# Tuning a Minibinder for a Pectinesterase Inhibitor-Like Protein

The target is a pectinesterase inhibitor-like protein from *Prosopis*.

Target sequence: MKMETLISAFILVALLSSSYQYQPSTARSVFANDLIDQVCQKTRNPSLCESTLESDPRSAGSDTKGLAHIVCDKSLDNANETLYKVVPELVGKAREKAVVDKLQSCRLIYAVIVTDVSSAVAQLDSGKNDVALSYLEIAANGTDSCEKVFTLVPPKMKSPLSDRDNPLMSLIHIAQDIIHLLV

Starting binder: MLEIQLKGLKVMKDITEEMIEYYEDLIDNGDADEEDYEILQYKKAQLEFIEEQIEIVEEMIANQ

Modelled complex:
């Protein structure tokens, strides 16, 4: 009796905690944002997903596949900026040969990332979603490899590229999560 | 797809050539240590591999 009453109270608290969920939305452009909100809530980073897609005017007219394509394009833009601008600037400022060597290794890694994200877009456009996901996984592993070049390869040091690698990995993961929603 | 891979390989070639120039300049200036000579040989081997992959992909494109 007493134990059954306590169990029922725990179940009720758990249900109330999980049923908090009434959350009226007052979003302005409701029709355009409904798909973005639905898609982004299913990703590993809903906040970054929403800010990324809402910042791009192409999102308003896109289906789920189009939203995946937009996130891939943003990932590609980010990777290209790192490859052609950020890393060369850091190489120009570096004072130690070991730092230059690690940065140049990351340039090679980012050339692979750019190639793989570009390949993923081509495969997505061809309806080969599983192949697109595989290319994006390789690209995401590339961002981690660039970090590890600094943190795990002697001489070990803090990565000067974490502010590039980490957001890019997040964008790639969001693209994968959106592609997973496609049938 | 082959065109995307070819573009990526050509970027990697350009980067590897810049690295080779860096180590060759160290040697020319008398600033290279023994490890720098070994790295240069490794980069040259990487360049040869990249150039072989470019040739293979270019042949595949030509035979489409």
């Amino acid at each position: 009796m007493k134990m059954e009453t306590l169990i029922s109270a725990f179940i009720l608290v758990a249900l109330l905690s999980s049923s908090y969920q009434y959350q009226p939305s007052t979003a302005r452009s409701v029709f355009a944002n409904d798909l973005i909100d639905q898609v982004c809530q299913k990703t590993r980073n809903p906040s970054l997903c929403e800010s990324t897609l809402e910042s791009d005017p192409r999102s308003a007219g896109s289906d789920t596949k189009g939203l995946a394509h937009i996130v891939c394009d943003k990932s590609l833009d980010n990777a290209n900026e790192t490859l052609y601008k950020v890393v060369p600037e850091l190489v120009g400022k570096a004072r130690e040969k070991a730092v230059v060597d690690k940065l140049q290794s990351c340039r090679l890694i980012y050339a692979v990332i750019v190639t793989d994200v570009s390949s993923a877009v081509a495969q997505l456009d061809s309806g080969k979603n599983d192949v697109a996901l595989s290319y994006l996984e390789i690209a995401a592993n590339g961002t981690d490899s660039c970090e590890k070049v600094f943190t795990l390869v002697p001489p070990k040091m803090k990565s000067p590229l974490s502010d590039r690698d980490n957001p890019l990995m997040s964008l790639i993961h969001i693209a994968q999560d959106i592609i997973h929603l496609l049938v | 797809m082959l065109e995307i891979q070819l573009k990526g390989l050509k970027v990697m070639k350009d980067i590897t050539e810049e690295m080779i120039e860096y180590y060759e300049d160290l040697i020319d200036n008398g600033d290279a240590d023994e490890e720098d000579y070994e790295i240069l040989q490794y980069k040259k081997a990487q360049l040869e591999f990249i150039e072989e992959q470019i040739e293979i992909v270019e042949e595949m494109i030509a035979n489409q």

Nothing here was measured: all structures and effects on binding are computed predictions.

## Candidate 1

G8H replaces a glycine in the binder's first helix that only grazes the target's T115. The mutation is predicted to weaken binding, and the starting design remains the parent sequence. The variant cannot be placed reliably on the target, perhaps because an imidazole ring needs more room than this spot offers.

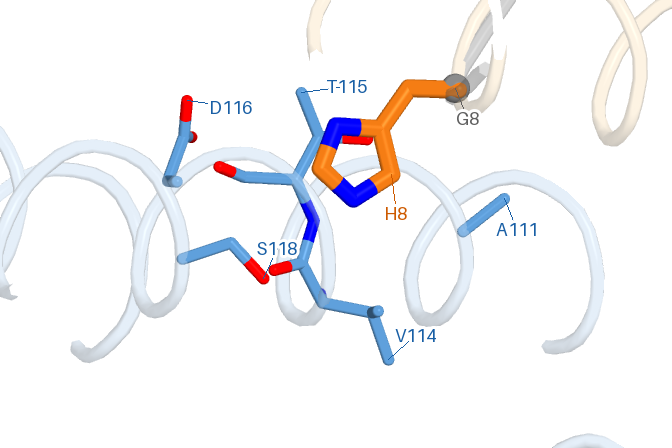
G8H overlaid on the parent's pose near target A111, V114, T115, D116 and S118, with the old residue gray, the new one orange and the target's residues blue. Only one of the repeated predictions is pictured each time, with dashes for its possible hydrogen bonds; only those that persist from model to model count as bonds in the text.

## Candidate 2

I50L alters a second-helix residue with no lasting hold on the target. It is predicted to be harmless but no improvement, and is not kept. Leucine makes no regular contact either, and the two side chains match in size and hydrophobicity.

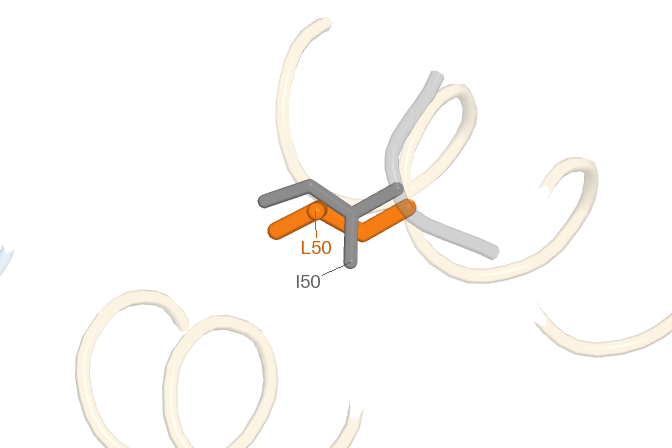
I50L, with no target residue near enough to show.

## Candidate 3

V11L enlarges a first-helix valine that brushes the target's L83, Y84 and A111. Computed binding goes down, so valine stays. The complex no longer has a dependable predicted arrangement. Leucine suits hydrophobic neighbors chemically, but its longer reach probably crowds this patch.

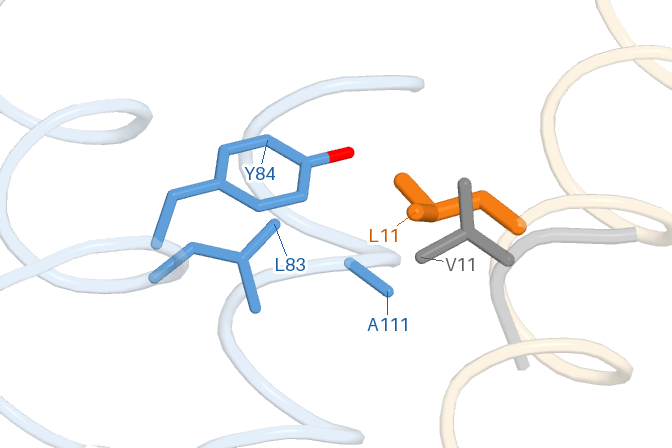
V11L beside target L83, Y84 and A111.

## Candidate 4

V11L returns alongside M19D, which replaces a first-helix methionine lying against the target's Q104 and L108. The pair is expected to reduce affinity and is discarded. Again the binding mode is uncertain. A carboxylate is a poor partner for leucine, but V11L was unfavorable alone, so the cost of M19D is unknown.

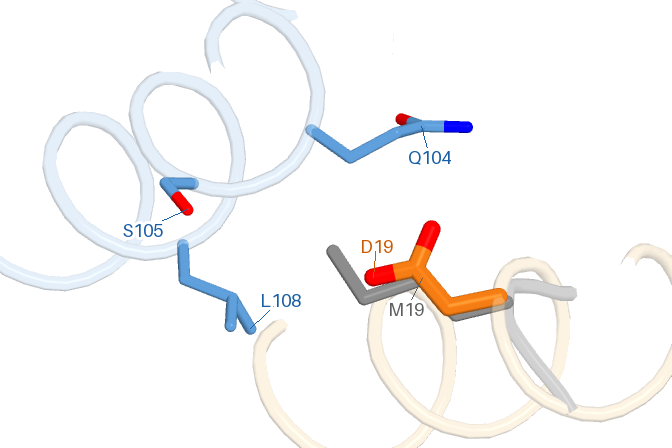
M19D overlaid on the parent's pose near target Q104, S105 and L108.

## Candidate 5

M1F changes the binder's N-terminal residue, which rests on the target's S119 and Y135, while Y23R replaces a first-helix hydrogen-bond partner of the target's D101. Together they are predicted to strengthen binding, and both enter the parent sequence.

F1 keeps the same neighbors, R23 forms a salt bridge with D101, and the binder's V11 settles against target A111. Adding charge attraction to a polar contact is a plausible source of the gain, although this candidate cannot separate the two mutations.

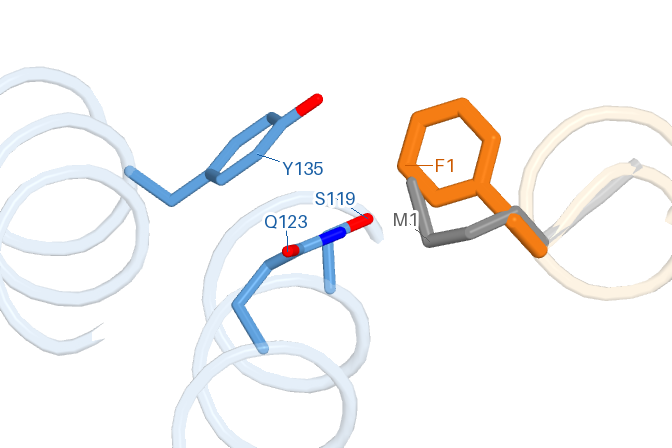
M1F near target S119, Q123 and Y135, with the old binder overlaid on the new pose.

## Candidate 6

F49M exchanges a second-helix phenylalanine that has no consistent target partner. The mutation is predicted to be helpful and is carried forward. Methionine has no such partner either, so the contacts leave the gain unexplained.

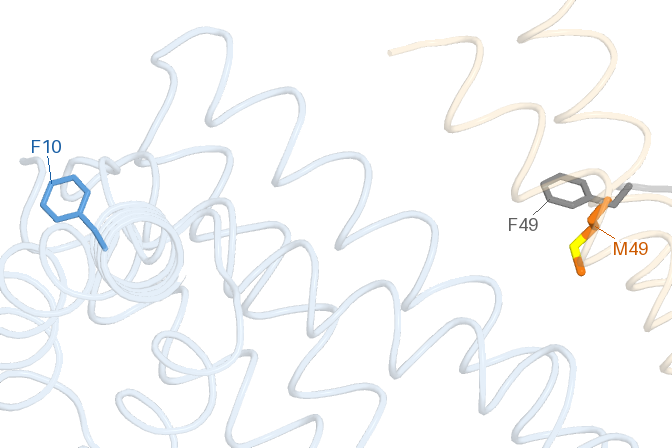
F49M with the target's F10.

## Candidate 7

L26F puts a ring in place of a first-helix leucine that just reaches the target's K97. Computed binding is essentially unchanged, and the parent sequence keeps leucine. F26 does lie more fully against the lysine, but a closer contact need not bring a net benefit.

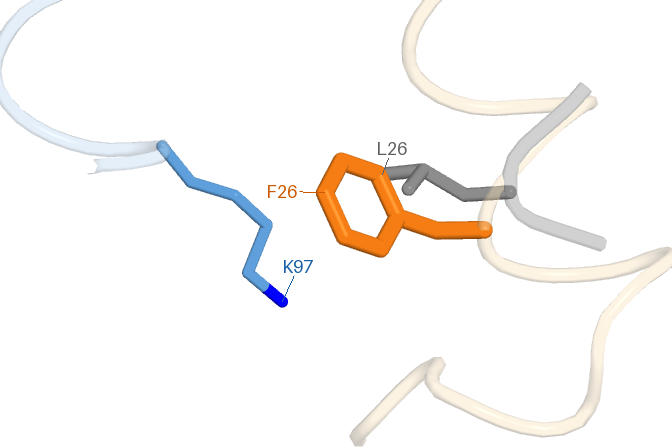
L26F beside target K97.

## Candidate 8

I4H and M12V alter two first-helix residues: I4 sits against the target's S118, and M12 spans its L108 and V112. The combination is predicted to weaken binding sharply and is dropped.

H4 still meets S118, V12 retains L108 but loses V112, and the binder's M19 picks up L108. A polar ring at position 4 or a shorter side chain at position 12 could be responsible; their effects are not separated.

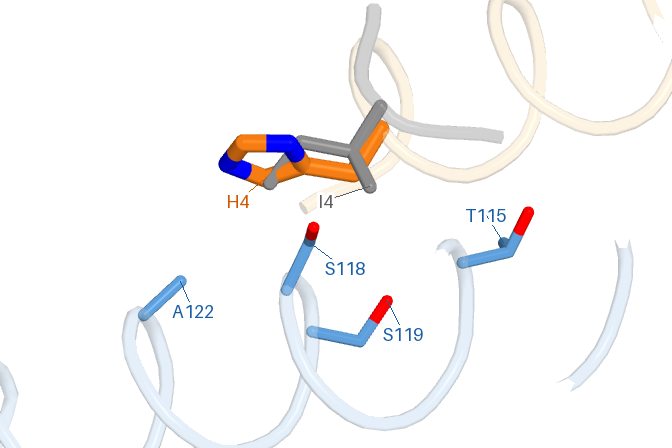
I4H among target T115, S118, S119 and A122.

## Candidate 9

This candidate combines V11L, M12W and D36Y. In the parent sequence, V11 contacts target A111, M12 covers L108 and V112, and D36, in the second helix, lies against K97 and forms a salt bridge with it. Computed binding falls steeply, and none of the mutations is kept.

No trustworthy complex emerges. Extra bulk at adjacent positions may obstruct the first helix, and tyrosine cannot supply the negative charge that paired with K97.

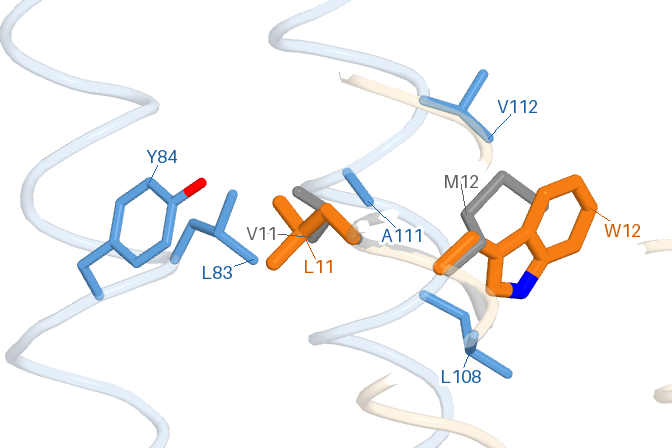
M12W and V11L overlaid on the parent's pose near target L83, Y84, L108, A111 and V112.

## Candidate 10

I4F changes only the isoleucine resting on the target's S118. It is expected to reduce affinity greatly, so I4 stays. Phenylalanine still touches S118, and the contacts alone do not account for the loss. Since histidine here also accompanied a large decline, the site may accommodate a compact branched side chain better than a flat ring.

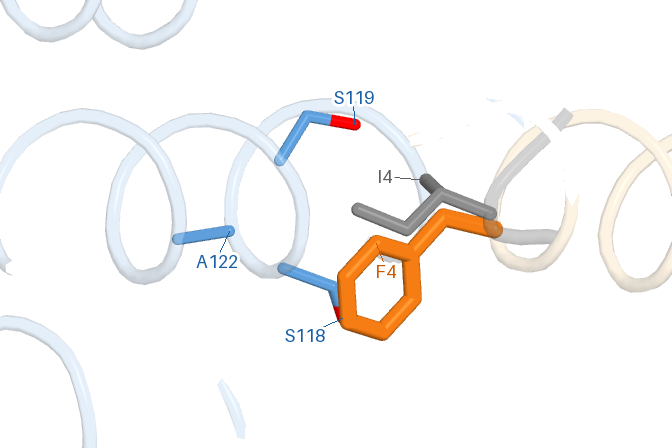
I4F near target S118, S119 and A122, with the old binder overlaid on the new pose.

## Candidate 11

G8T, M19H and Y22W all fall in the first helix. Beforehand, G8 skims target T115, M19 contacts Q104, and Y22 lies across K97 and V100. The set is predicted to be harmful, leaving the parent sequence unchanged.

Locally, contacts grow. T8 meets A111 and T115 and hydrogen-bonds to the latter, H19 keeps Q104 and adds a hydrogen bond to D101, and W22 retains both neighbors. Elsewhere, the binder's I4 loses S118, Q5 loses its hydrogen bond to S119, and V11 loses A111. The larger side chains may shift the helix, creating new contacts at the expense of existing ones.

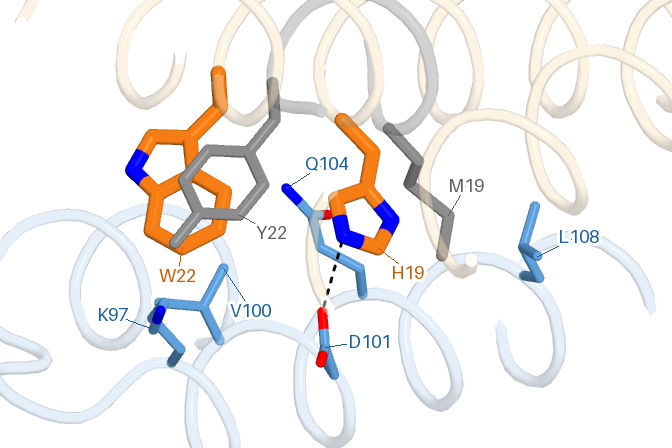
M19H and Y22W with target K97, V100, D101, Q104 and L108.

## Candidate 12

F1M restores the original N-terminal residue where phenylalanine touches the target's S119 and Y135. The reversal is expected to enhance affinity and is adopted. Methionine has the same partners, though its flexible chain may fit them more easily. This suggests that Y23R drove the gain in candidate 5.

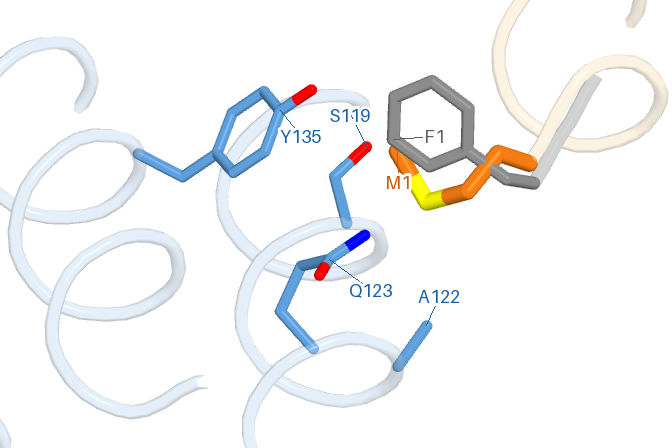
F1M near target S119, A122, Q123 and Y135.

## Candidate 13

T16V, L26F and Q41A come together. T16, in the first helix, is at the edge of contact with target L108; L26 now rests on K97; and Q41, in the second helix, has no regular partner. Computed binding goes up, and all three join the parent sequence.

V16 sits against L108, F26 keeps K97, and A41 makes no lasting contact, while the binder's loop residue D33 loses its salt bridge to K97. Replacing threonine's hydroxyl with a methyl group should suit a leucine neighbor, but that contribution is not isolated.

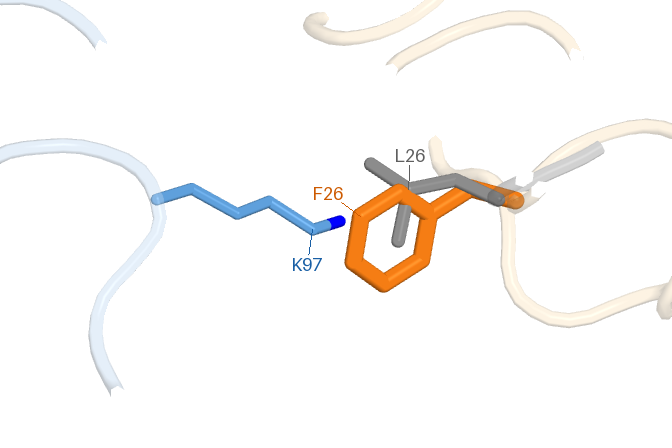
L26F next to target K97.

## Candidate 14

F26L reverses the ring substitution against target K97, and K43Q neutralizes a second-helix lysine that lightly touches target L108. The pair is predicted to strengthen binding and is retained.

L26 still contacts K97, whereas Q43 has no steady partner. The binder's D33 regains its salt bridge to K97, and its M19 gains L108. Removing a charge near a hydrophobic residue may help, although either mutation could contribute.

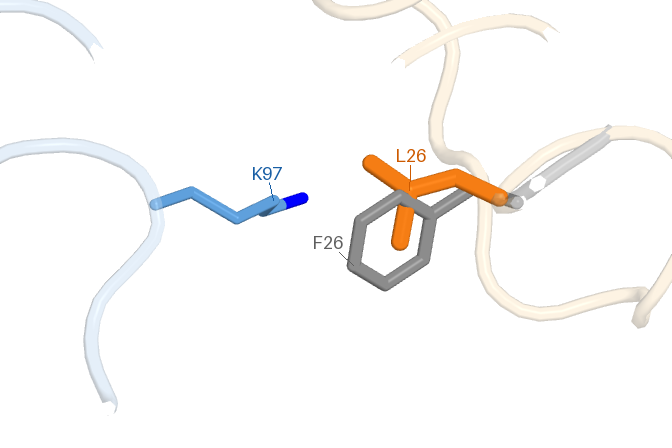
F26L beside target K97.

## Candidate 15

M12Q, L26F, I27V and M49F are made together. M12 covers target L108 and V112, and L26 touches K97; neither I27 in the first helix nor M49 in the second engages the target consistently. The combination is expected to enhance affinity and becomes the parent sequence.

Q12 keeps L108 but gives up V112, F26 rests on K97, and V27 and F49 gain no partners. The salt bridge from the binder's D33 disappears again. These contacts do not explain the improvement, but they suggest that losing V112 was not, by itself, what undermined candidate 8.

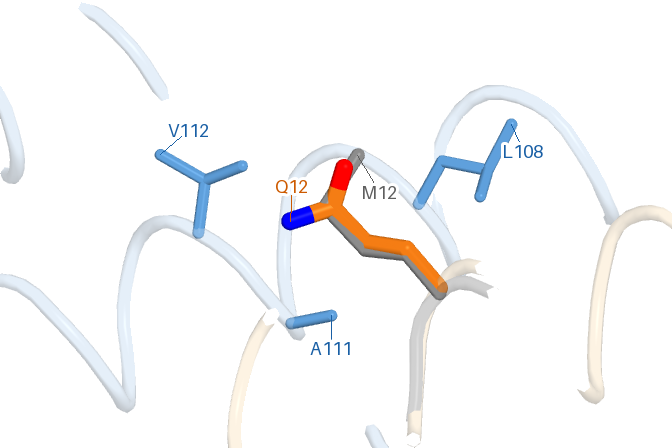
M12Q near target L108, A111 and V112.

## The Final Design

Candidate 15 is the best design overall, with a confidently modelled interface and far stronger predicted binding than the start. Its net mutations are M12Q, T16V, Y23R, L26F, I27V, Q41A and K43Q.

Final binder: MLEIQLKGLKVQKDIVEEMIEYREDFVDNGDADEEDYEILAYQKAQLEFIEEQIEIVEEMIANQ

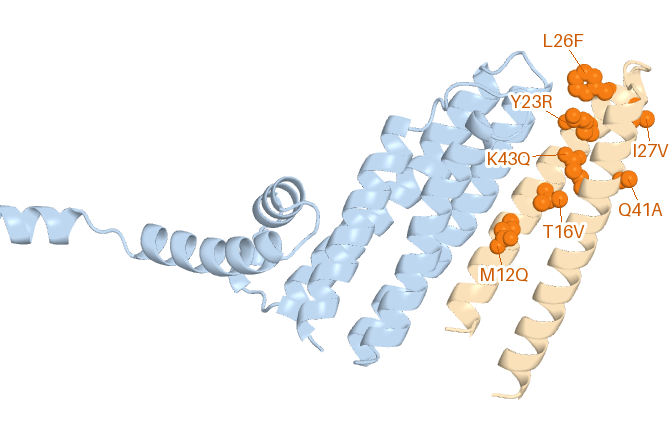
The final complex, with the target pale blue, the binder pale orange and side chains that differ from the start as orange spheres.

## What the Target Wants

The predictions favor a binder whose first helix carries the interface with closely fitted, modest side chains. At the N-terminal end, they favor methionine at position 1 against target S119 and Y135, isoleucine at 4 against T115 and S118, and valine at 11 against L83 and A111. Glycine remains at 8, and the binder's Q5 hydrogen-bonds to S119.

In the middle, target L108 is surrounded by the binder's Q12, I15, V16 and M19, a mostly hydrophobic cluster that tolerates glutamine at 12. Farther along, complementary charges are favored: binder E18 pairs with target R107, R23 with D101, and D36 with K97. The binder's Y22 covers K97 and V100, and either leucine or phenylalanine serves at 26.

The predictions argue against rings at binder positions 4 and 8 and a longer side chain at 11. Aspartate at 19, tryptophan at 12 and tyrosine at 36 are also suspect, though each appears only alongside the unfavorable V11L. Preserving the fit along the whole helix appears to matter more than adding contacts at any one spot.